Client: My target is Baseplate protein X: MTIYISKEGDQIDDIAYRYYNGMPGAYEAVLKANRGLSSRPHPLEAGVEIQLPPLEPPAETQEINLWD

My starting antibody Fv is: VH: QVQLVESGGGVVRPGRSLRLSCAASGFTLSDNFMNWVRQAPGKGLEWVAYISADGDIIYYRDSVKGRFTISRDDSKNTLYLQMNSLRTEDTAVYYCARGETVPYRYGFYYNIMDVWGLGTTVTVSS VL: DIVMTQSPLSLSVTPGEPASISCRSSQSLVDPLGNNELDWYLQKPGHSPQLLIYLASNRFSGVPDRFSGSGSGTEYTLKISRVEAEDVGVYYCMQITQFPYTFGQGTKLEIK

The two are predicted to dock like this:
């Protein structure tokens, strides 16, 4: 599983946006996978380990290669 | 030198409990996420449990959830697996494995299990 | 759960000859950064598992360059260019993309 290690001043929503390419539900998935992350001081201090789980696929998936 | 040594295995009847220990030396356990992986006699590897470096994130395989508890005691540099309500299908060699991060592009890191213990044997039989 | 399927399950190789082991996953192991999150392990007889390859193609520290990994998506291959006696053991592919982490069934490599 991919991990992000925070730098001083990082914001969780920004990390989620950068990793998941702006997919809906990314921020919520990160918070669900990282218990207590939402209660940490914001912005983040350096050295916080953040687990980056795969997102559940959207109920509708219409990408060309998904049918291979 | 970096080393993991498991202990606490044994032969027990179904329904009993055992506590496995994994003693770390040559590194500070609190810096690493940790895993338990097991291997039944003559079978392949099976992941059992995960705990994050700070202890806040814990996962179990479904077949042990509610019966096994992974924990760490950083003052003793030791990882534990409390195994309650043991079943015959829990019979295996149990390994602890150190999780380490390797850098990847874009400032993200990947998890690997780079150091494995020697294993401790648990036998659950009538 | 992601099912990992290895083939062959057993392989007998003459020393100095190449070997190839395949691993297939029931869903893509590609992360949003384009990484193939697939690792390879070797368990030598009587020993604990040891990491060989991570992220499908990166050799772990100390692993000889006769070992190489390739593949993407759901199809992955471990190759040994010239098998040596010390390569005997069981090879496992593993995904850690999501919990539960899962291994392939293992491929036993023997010397003829």
């Amino acid at each position: 599983m991919t991990i992000y290690i925070s730098k001083e001043g990082d914001q969780i929503d920004d990390i989620a946006y950068r990793y998941y390419n702006g997919m809906p539900g990314a921020y919520e998935a990160v918070l669900k996978a990282n218990r207590g992350l939402s209660s940490r001081p914001h912005p983040l201090e350096a050295g916080v380990e953040i687990q980056l789980p795969p997102l559940e696929p959207p109920a509708e998936t219409q990408e060309i290669n998904l049918w291979d | 030198q970096v080393q993991l040594v498991e202990s606490g295995g044994g032969v027990v009847r179904p329904g009993r409990s055992l506590r496995l220990s994994c003693a770390a030396s040559g590194f500070t356990l609190s810096d690493n996420f940790m895993n338990w992986v097991r291997q039944a006699p003559g079978k392949g590897l099976e992941w059992v449990a995960y705990i994050s470096a700070d202890g806040d994130i814990i996962y179990y395989r479904d077949s042990v959830k509610g019966r096994f508890t992974i924990s760490r005691d950083d003052s003793k540099n030791t990882l534990y697996l409390q195994m309650n309500s043991l079943r015959t299908e829990d019979t295996a060699v149990y390994y602890c494995a150190r999780g380490e991060t390797v850098p990847y592009r874009y400032g993200f890191y990947y998890n690997i299990m780079d150091v494995w213990g020697l294993g401790t044997t648990v036998t659950v039989s009538s | 759960d992601i099912v990992m399927t290895q083939s062959p399950l057993s392989l007998s190789v003459t020393p100095g000859e190449p070997a190839s082991i395949s691993c297939r996953s029931s869903q893509s192991l590609v992360d949003p950064l384009g990484n193939n999150e697939l690792d390879w392990y070797l368990q030598k007889p009587g020993h604990s598992p040891q990491l060989l390859i991570y992220l499908a193609s990166n050799r772990f520290s100390g692993v000889p360059d006769r070992f190489s990994g390739s593949g993407s998506g759901t199809e992955y291959t471990l190759k040994i260019s010239r098998v040596e006696a010390e390569d005997v053991g069981v090879y496992y592919c593993m995904q850690i993309t999501q919990f539960p982490y899962t291994f392939g069934q293992g491929t036993k490599l023997e010397i003829k």

Consultant: All structures and outcomes here are computed predictions, with no experiments behind them.

Client: Numbering each chain sequentially, heavy-chain H:Asn111 rests against target Ile3. Does H:Asn111Leu help, hurt or make no difference?

Consultant: It helps predicted binding greatly and becomes the baseline. Leucine keeps that contact, and H:Ala53 and H:Asp54 gain backbone hydrogen bonds to target Glu49. A hydrophobic side chain probably suits the isoleucine better than a polar amide does.

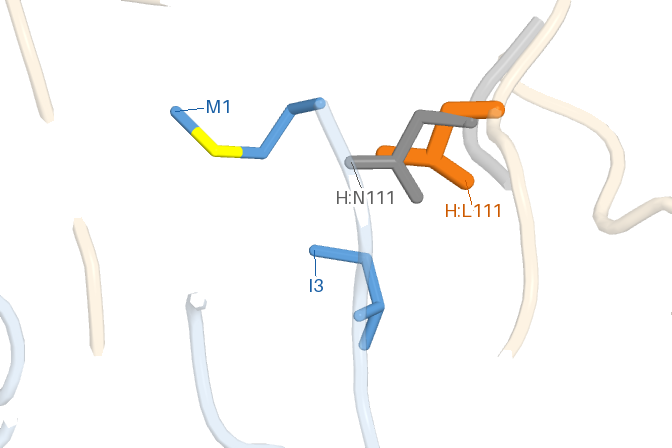
H:Asn111Leu beside target Met1 and Ile3, with the old side chain gray, the new one orange and target residues blue. The close-ups each come from a single predicted structure, whose polar contacts are dashed; the discussion ignores those that don't recur across predictions.

Client: Light-chain L:Glu37 hydrogen-bonds to target Thr2. Does L:Glu37Tyr favour complex formation?

Consultant: Formation is predicted to be disfavoured, so glutamate stays. Tyrosine bonds to target Thr2 and Tyr19 and touches Met1, but L:Asp31 trades its Thr2 bond for Tyr19 and some heavy-chain contacts disappear. The ring's bulk may shift the fit.

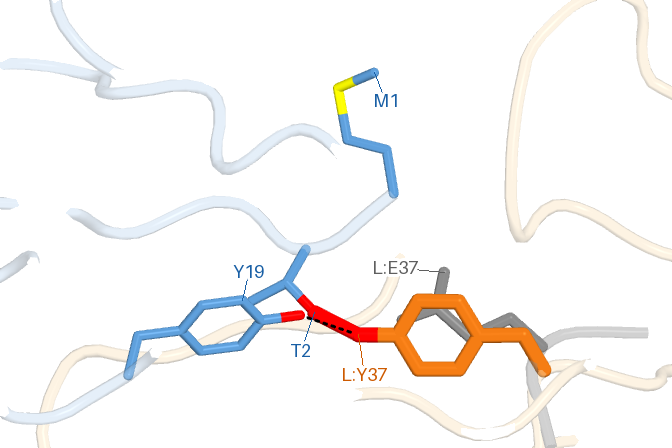
L:Glu37Tyr with target Met1, Thr2 and Tyr19.

Client: H:Tyr109 pairs backbones with target Ile3 and touches Ile5. Does the H:Tyr109Phe candidate bind more tightly than the baseline?

Consultant: No, about as tightly in the model, so it is set aside. Phenylalanine keeps the pairing and contacts both isoleucines, suggesting the hydroxyl is dispensable.

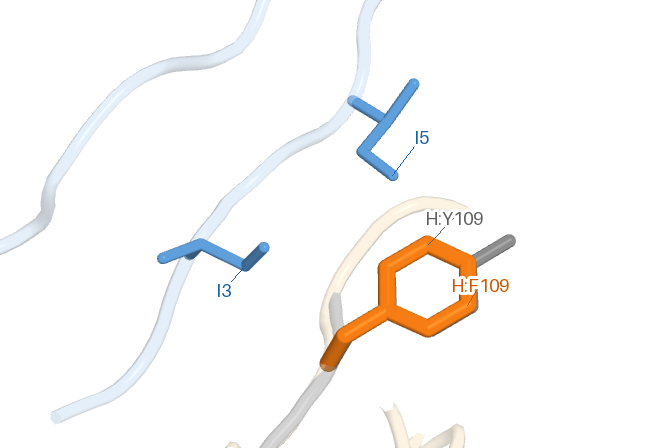
H:Tyr109Phe with target Ile3 and Ile5.

Client: H:Tyr59 hydrogen-bonds to the backbone of target Ala33. Would H:Tyr59Leu be preferred?

Consultant: No, neither is predicted to bind better, and tyrosine stays. Leucine loses the bond and only grazes target Gln51, while H:Leu111 gains a backbone bond with target Met1, possibly compensating.

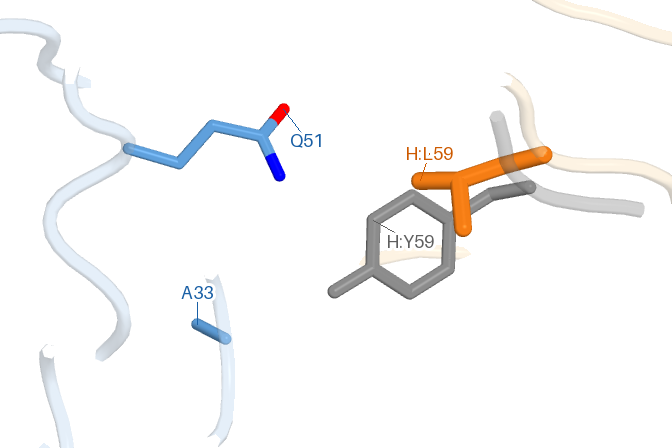
H:Tyr59Leu with target Ala33 and Gln51.

Client: L:Phe99 lies against target Met1. Does L:Phe99Met hold on more tightly?

Consultant: Seemingly not; its modelled grip is similar, and the baseline stands. The new side chain merely brushes Met1, so the ring's contact may contribute little.

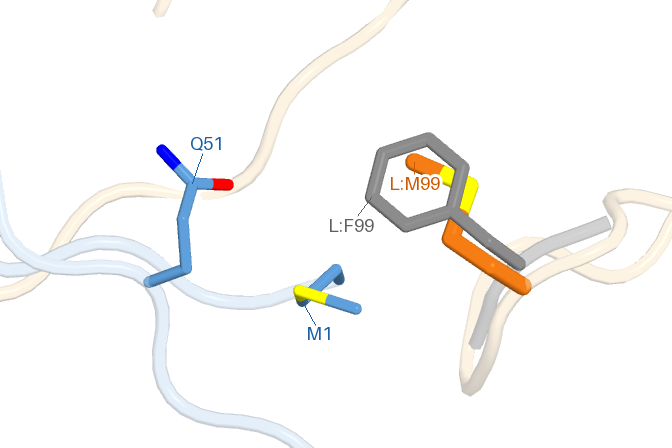
L:Phe99Met with target Met1 and Gln51.

Client: L:Ile96 shares a backbone hydrogen bond with target Met1. Does L:Ile96Gly hurt or help?

Consultant: It helps predicted binding greatly and joins the baseline. The bond survives, H:Tyr110 and H:Leu111 engage target Met1, and H:Tyr109 settles against target Ile3, though some contacts with target Thr2 go. Removing the side chain probably makes room around the target's N-terminus.

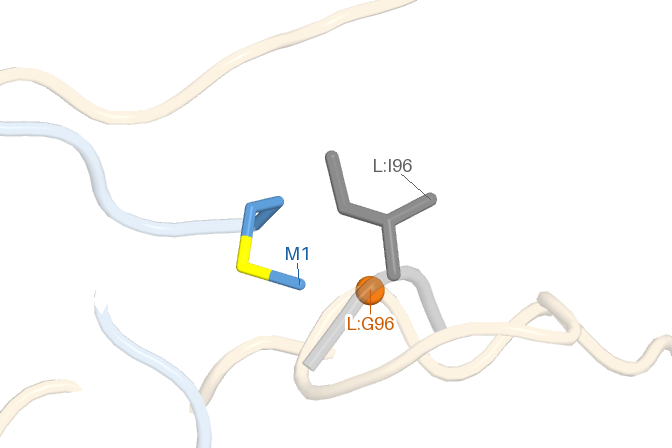
L:Ile96Gly with target Met1.

Client: H:Ile57 contacts target Asn34 and Gln51. How do you rate H:Ile57Leu?

Consultant: Neutral in the prediction, so it is not kept. Leucine reaches the same residues, suggesting that branching matters little here.

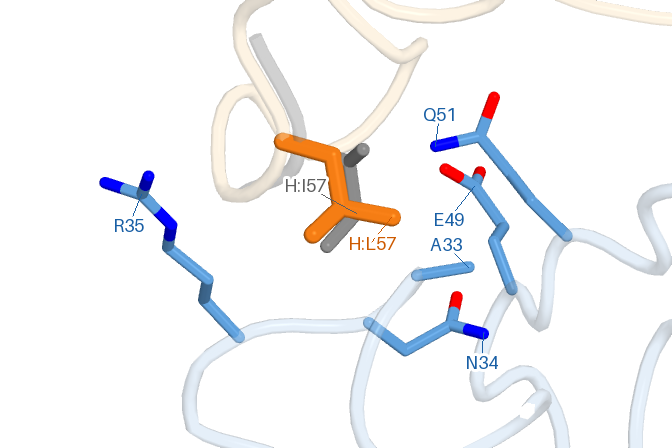
H:Ile57Leu with target Asn34, Gln51 and nearby residues.

Client: H:Asp54 touches target Glu49 and bonds to it through its own backbone, bringing like charges together. H:Tyr104 contacts target Thr2, and H:Tyr106 grazes target Tyr4 and Arg18. Do H:Asp54Lys, H:Tyr104Leu and H:Tyr106Asp together favour the complex?

Consultant: They do in the prediction, and all three enter the baseline. Lysine keeps the Glu49 contacts, leucine only skims Thr2, and the new aspartate's backbone bonds to Arg18. Relieving repulsion may help, although H:Asp56 now lies near Glu49, and no mutation can be credited individually.

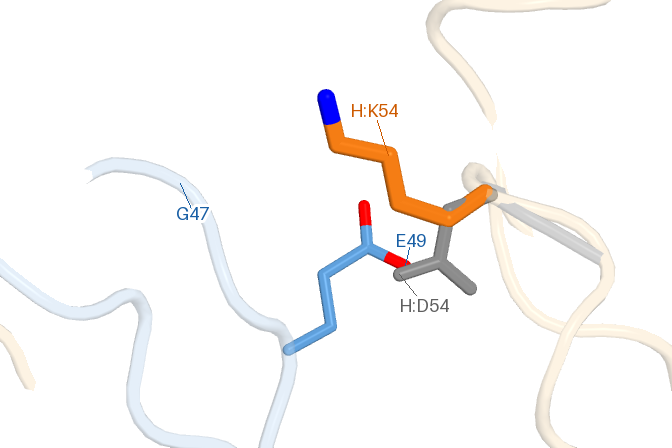
H:Asp54Lys with target Gly47 and Glu49.

Client: L:Glu37 still bonds to target Thr2. Does L:Glu37Gln bind more tightly?

Consultant: No, computed binding is about level, so glutamate remains. Glutamine keeps the bond, which suggests the charge is unnecessary.

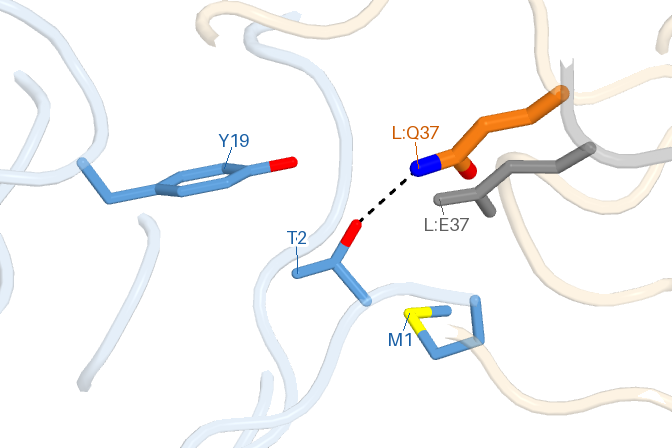
L:Glu37Gln with target Met1, Thr2 and Tyr19.

Client: H:Phe33 sits against target Ile3 and Glu49. Would you prefer H:Phe33Arg?

Consultant: No, neither has a predicted edge, so phenylalanine stays. Arginine still touches Ile3 and forms a salt bridge with Glu49, but H:Tyr50 lets go of target Gln51. Gains and losses may cancel.

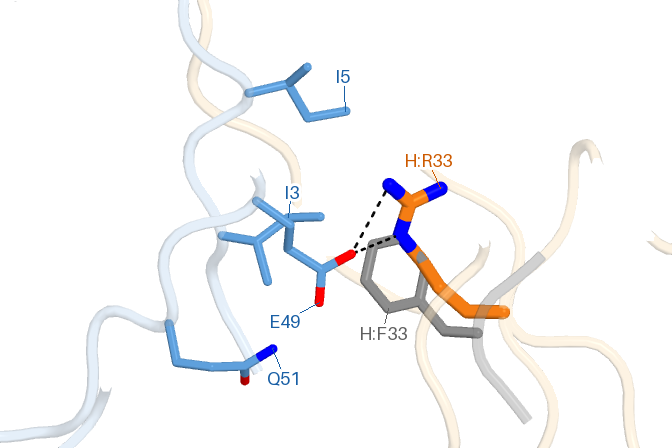
H:Phe33Arg with target Ile3, Ile5, Glu49 and Gln51.

Client: L:Asp31 now only brushes target Thr2 and Tyr19. Does L:Asp31Thr tighten the hold?

Consultant: Apparently not; the predicted grip is similar, and the baseline is unchanged. Threonine makes the same faint contacts, probably too marginal to matter.

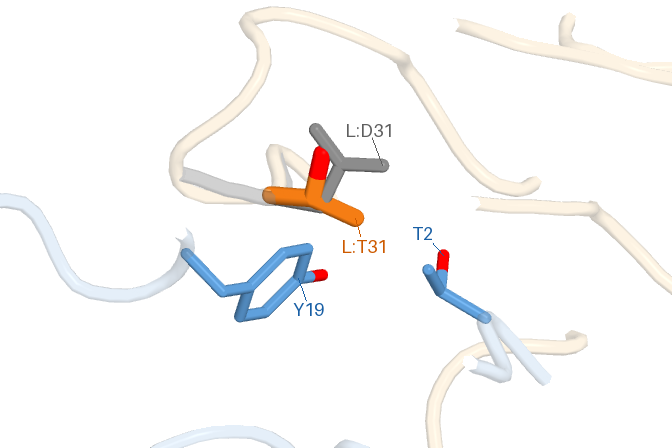
L:Asp31Thr with target Thr2 and Tyr19.

Client: Back to H:Ile57, against target Asn34 and Gln51. Does H:Ile57Asn hurt or help?

Consultant: Neither, by prediction, so isoleucine stays. Asparagine keeps the Gln51 contact and exchanges Asn34 for a hydrogen bond to the backbone of target Glu49, apparently an even trade.

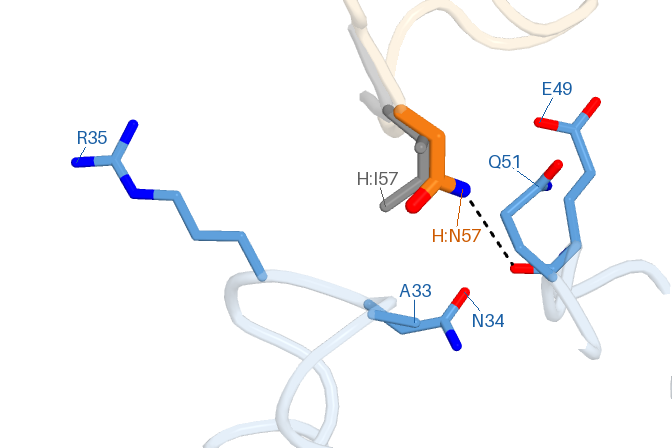
H:Ile57Asn with target Asn34, Glu49, Gln51 and nearby residues.

Client: H:Phe108 nestles against target Tyr4, Tyr19 and Leu52, while H:Tyr110 touches target Met1 and L:Gly96 bonds to its backbone. How do you rate H:Phe108Ile, H:Tyr110Ser and L:Gly96Thr together?

Consultant: They hurt predicted binding badly and are dropped. Isoleucine keeps the same partners, serine nearly loses Met1, and threonine adds a bond to its backbone. Losing the rings or refilling the space beside Met1 could be responsible, but this candidate cannot separate those effects.

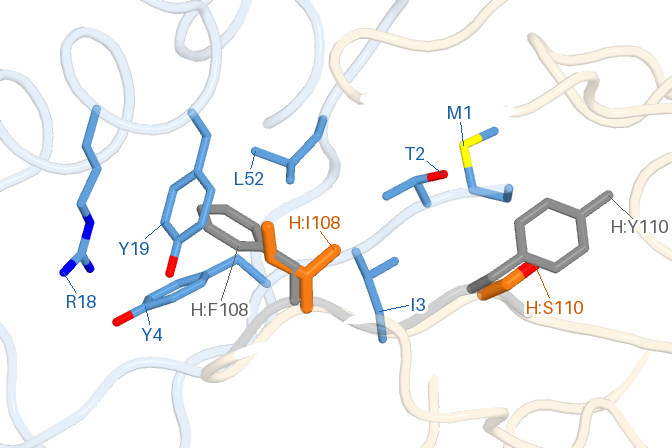
H:Phe108Ile and H:Tyr110Ser with target residues including Met1, Tyr4, Tyr19 and Leu52.

Client: H:Arg105 has no lasting contact with the target. Is the complex favoured or disfavoured by H:Arg105Lys?

Consultant: Neither; modelled formation is essentially unaffected, and arginine remains. Lysine finds no stable partner either, which likely explains the tie.

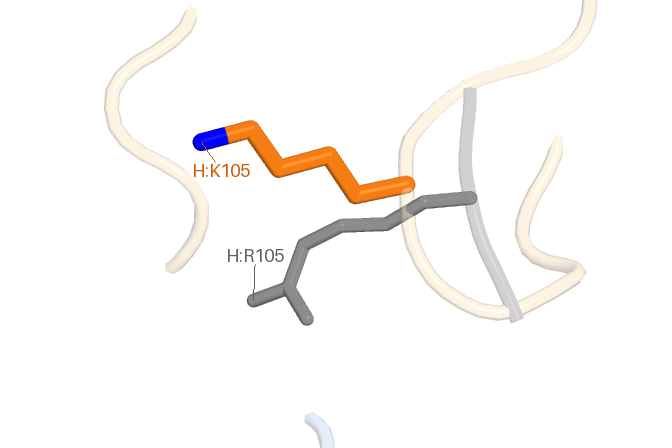
H:Arg105Lys, with no target residue near enough to draw.

Client: With H:Ile57 still touching target Asn34 and Gln51, does H:Ile57Gln bind more tightly?

Consultant: No, it is expected to bind about as tightly and is passed over. Glutamine keeps both contacts and bonds to the backbone of target Arg35. This position seems to accept polar and hydrophobic side chains alike.

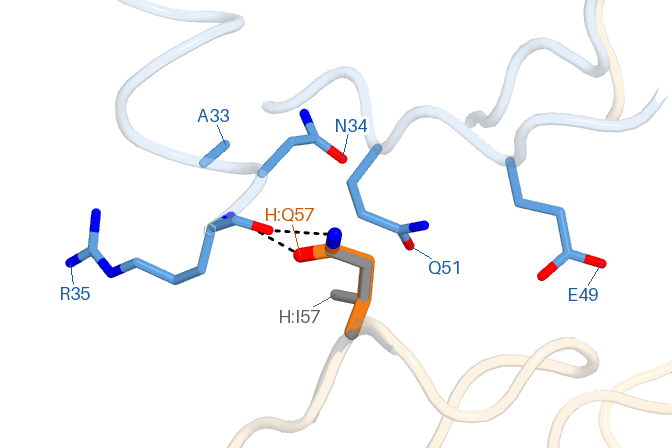
H:Ile57Gln with target Asn34, Arg35, Gln51 and nearby residues.

Client: H:Phe108 spans target Tyr4, Tyr19 and Leu52. Would H:Phe108Val alone be preferred?

Consultant: No, the baseline is predicted to bind better and stays. Of those partners, valine reaches only Tyr19. It is probably too small for this hydrophobic patch, and a new salt bridge from H:Asp106 to target Lys7 does not make up the difference.

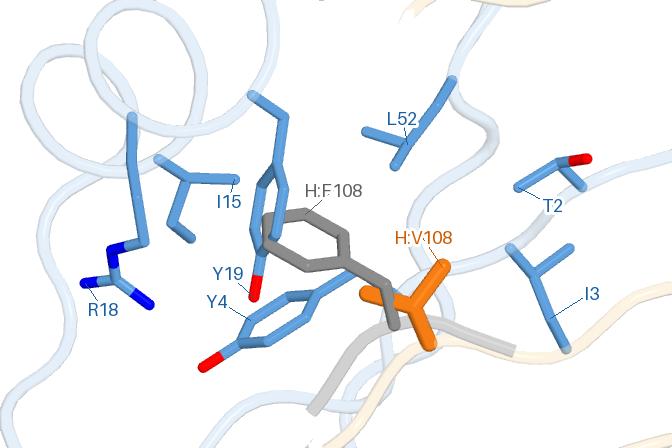
H:Phe108Val with target residues including Tyr4, Tyr19 and Leu52.

Client: H:Tyr109 touches target Ile3 and Ile5, and H:Leu111 touches Ile3; their backbones pair with target Ile3 and Met1 respectively. L:Tyr101 touches Met1 and bonds to its backbone. Do H:Tyr109Ala, H:Leu111Tyr and L:Tyr101Asn together tighten the hold?

Consultant: Seemingly not; the predicted grip loosens sharply, and none is kept. Both backbone pairings persist, but alanine loses the isoleucine packing, the new tyrosine lies against Met1 instead of Ile3, and asparagine disengages. Lost side-chain packing is a plausible cause, though each mutation's share is unknown.

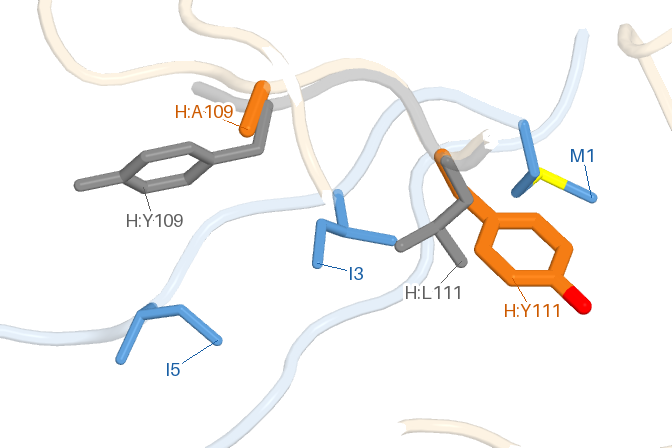
H:Tyr109Ala and H:Leu111Tyr with target Met1, Ile3 and Ile5.

Client: H:Tyr109 has that backbone bond to target Ile3 and packs against both isoleucines. Does H:Tyr109Pro hurt or help?

Consultant: It hurts predicted binding severely and is rejected. Proline touches target Ile3 and Tyr4, but the backbone bond and Ile5 contact vanish. Having no amide hydrogen and a constrained backbone, it probably disrupts the strand pairing that tyrosine and phenylalanine support.

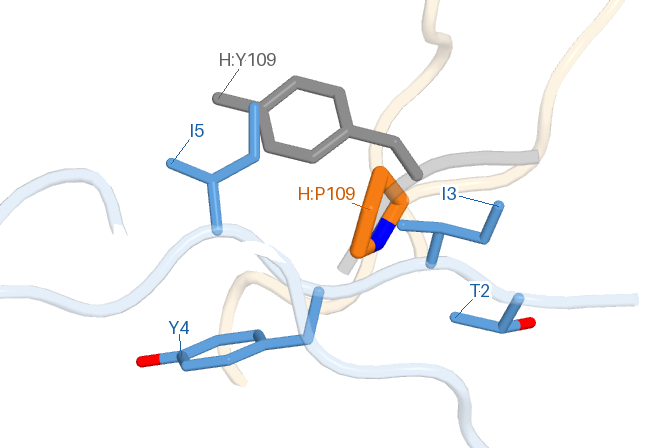
H:Tyr109Pro with target Thr2, Ile3, Tyr4 and Ile5.

Client: Which candidate ranks highest overall?

Consultant: The one carrying H:Asp54Lys, H:Tyr104Leu, H:Tyr106Asp, H:Asn111Leu and L:Ile96Gly. It is predicted to bind far better than the start, with a confidently modelled interface.

Its sequence is: VH: QVQLVESGGGVVRPGRSLRLSCAASGFTLSDNFMNWVRQAPGKGLEWVAYISAKGDIIYYRDSVKGRFTISRDDSKNTLYLQMNSLRTEDTAVYYCARGETVPLRDGFYYLIMDVWGLGTTVTVSS VL: DIVMTQSPLSLSVTPGEPASISCRSSQSLVDPLGNNELDWYLQKPGHSPQLLIYLASNRFSGVPDRFSGSGSGTEYTLKISRVEAEDVGVYYCMQGTQFPYTFGQGTKLEIK

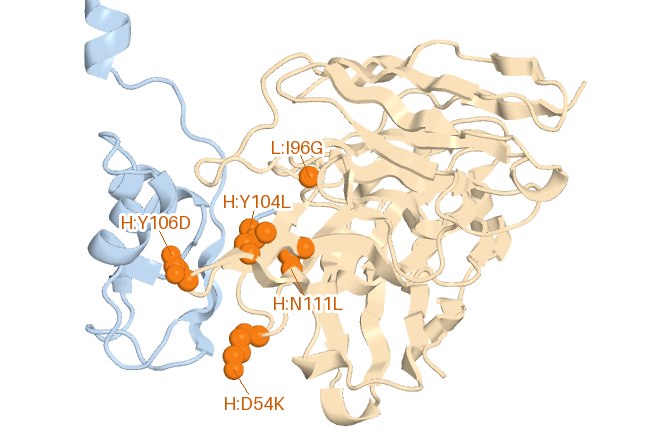
The final complex, with the target pale blue, the binder pale orange and side chains differing from the start as orange spheres.

Client: What does this target want from a binder?

Consultant: The predictions favour a heavy-chain CDR3 loop that pairs with the target's N-terminal stretch, joining the backbones of H:Gly107, H:Tyr109 and H:Leu111 to target Ile5, Ile3 and Met1. Around that pairing they favour hydrophobic packing: a large ring at H:108 across target Tyr4, Tyr19 and Leu52, tyrosine or phenylalanine at H:109, and leucine at H:111 against target Ile3.

They also favour glycine at L:96, apparently to leave room for target Met1, and glutamate or glutamine at L:37 to bond with target Thr2. Lysine at H:54, beside target Glu49, is supported only together with the mutations at H:104 and H:106. Positions H:33, H:57, H:59, H:105, L:31 and L:99 tolerate the substitutions tried.

The predictions argue against proline at H:109, a small side chain at H:108, a bulky ring at L:37, and combinations that strip aromatic packing from the target's N-terminal stretch. An extra hydrogen bond or salt bridge does not by itself ensure better predicted binding.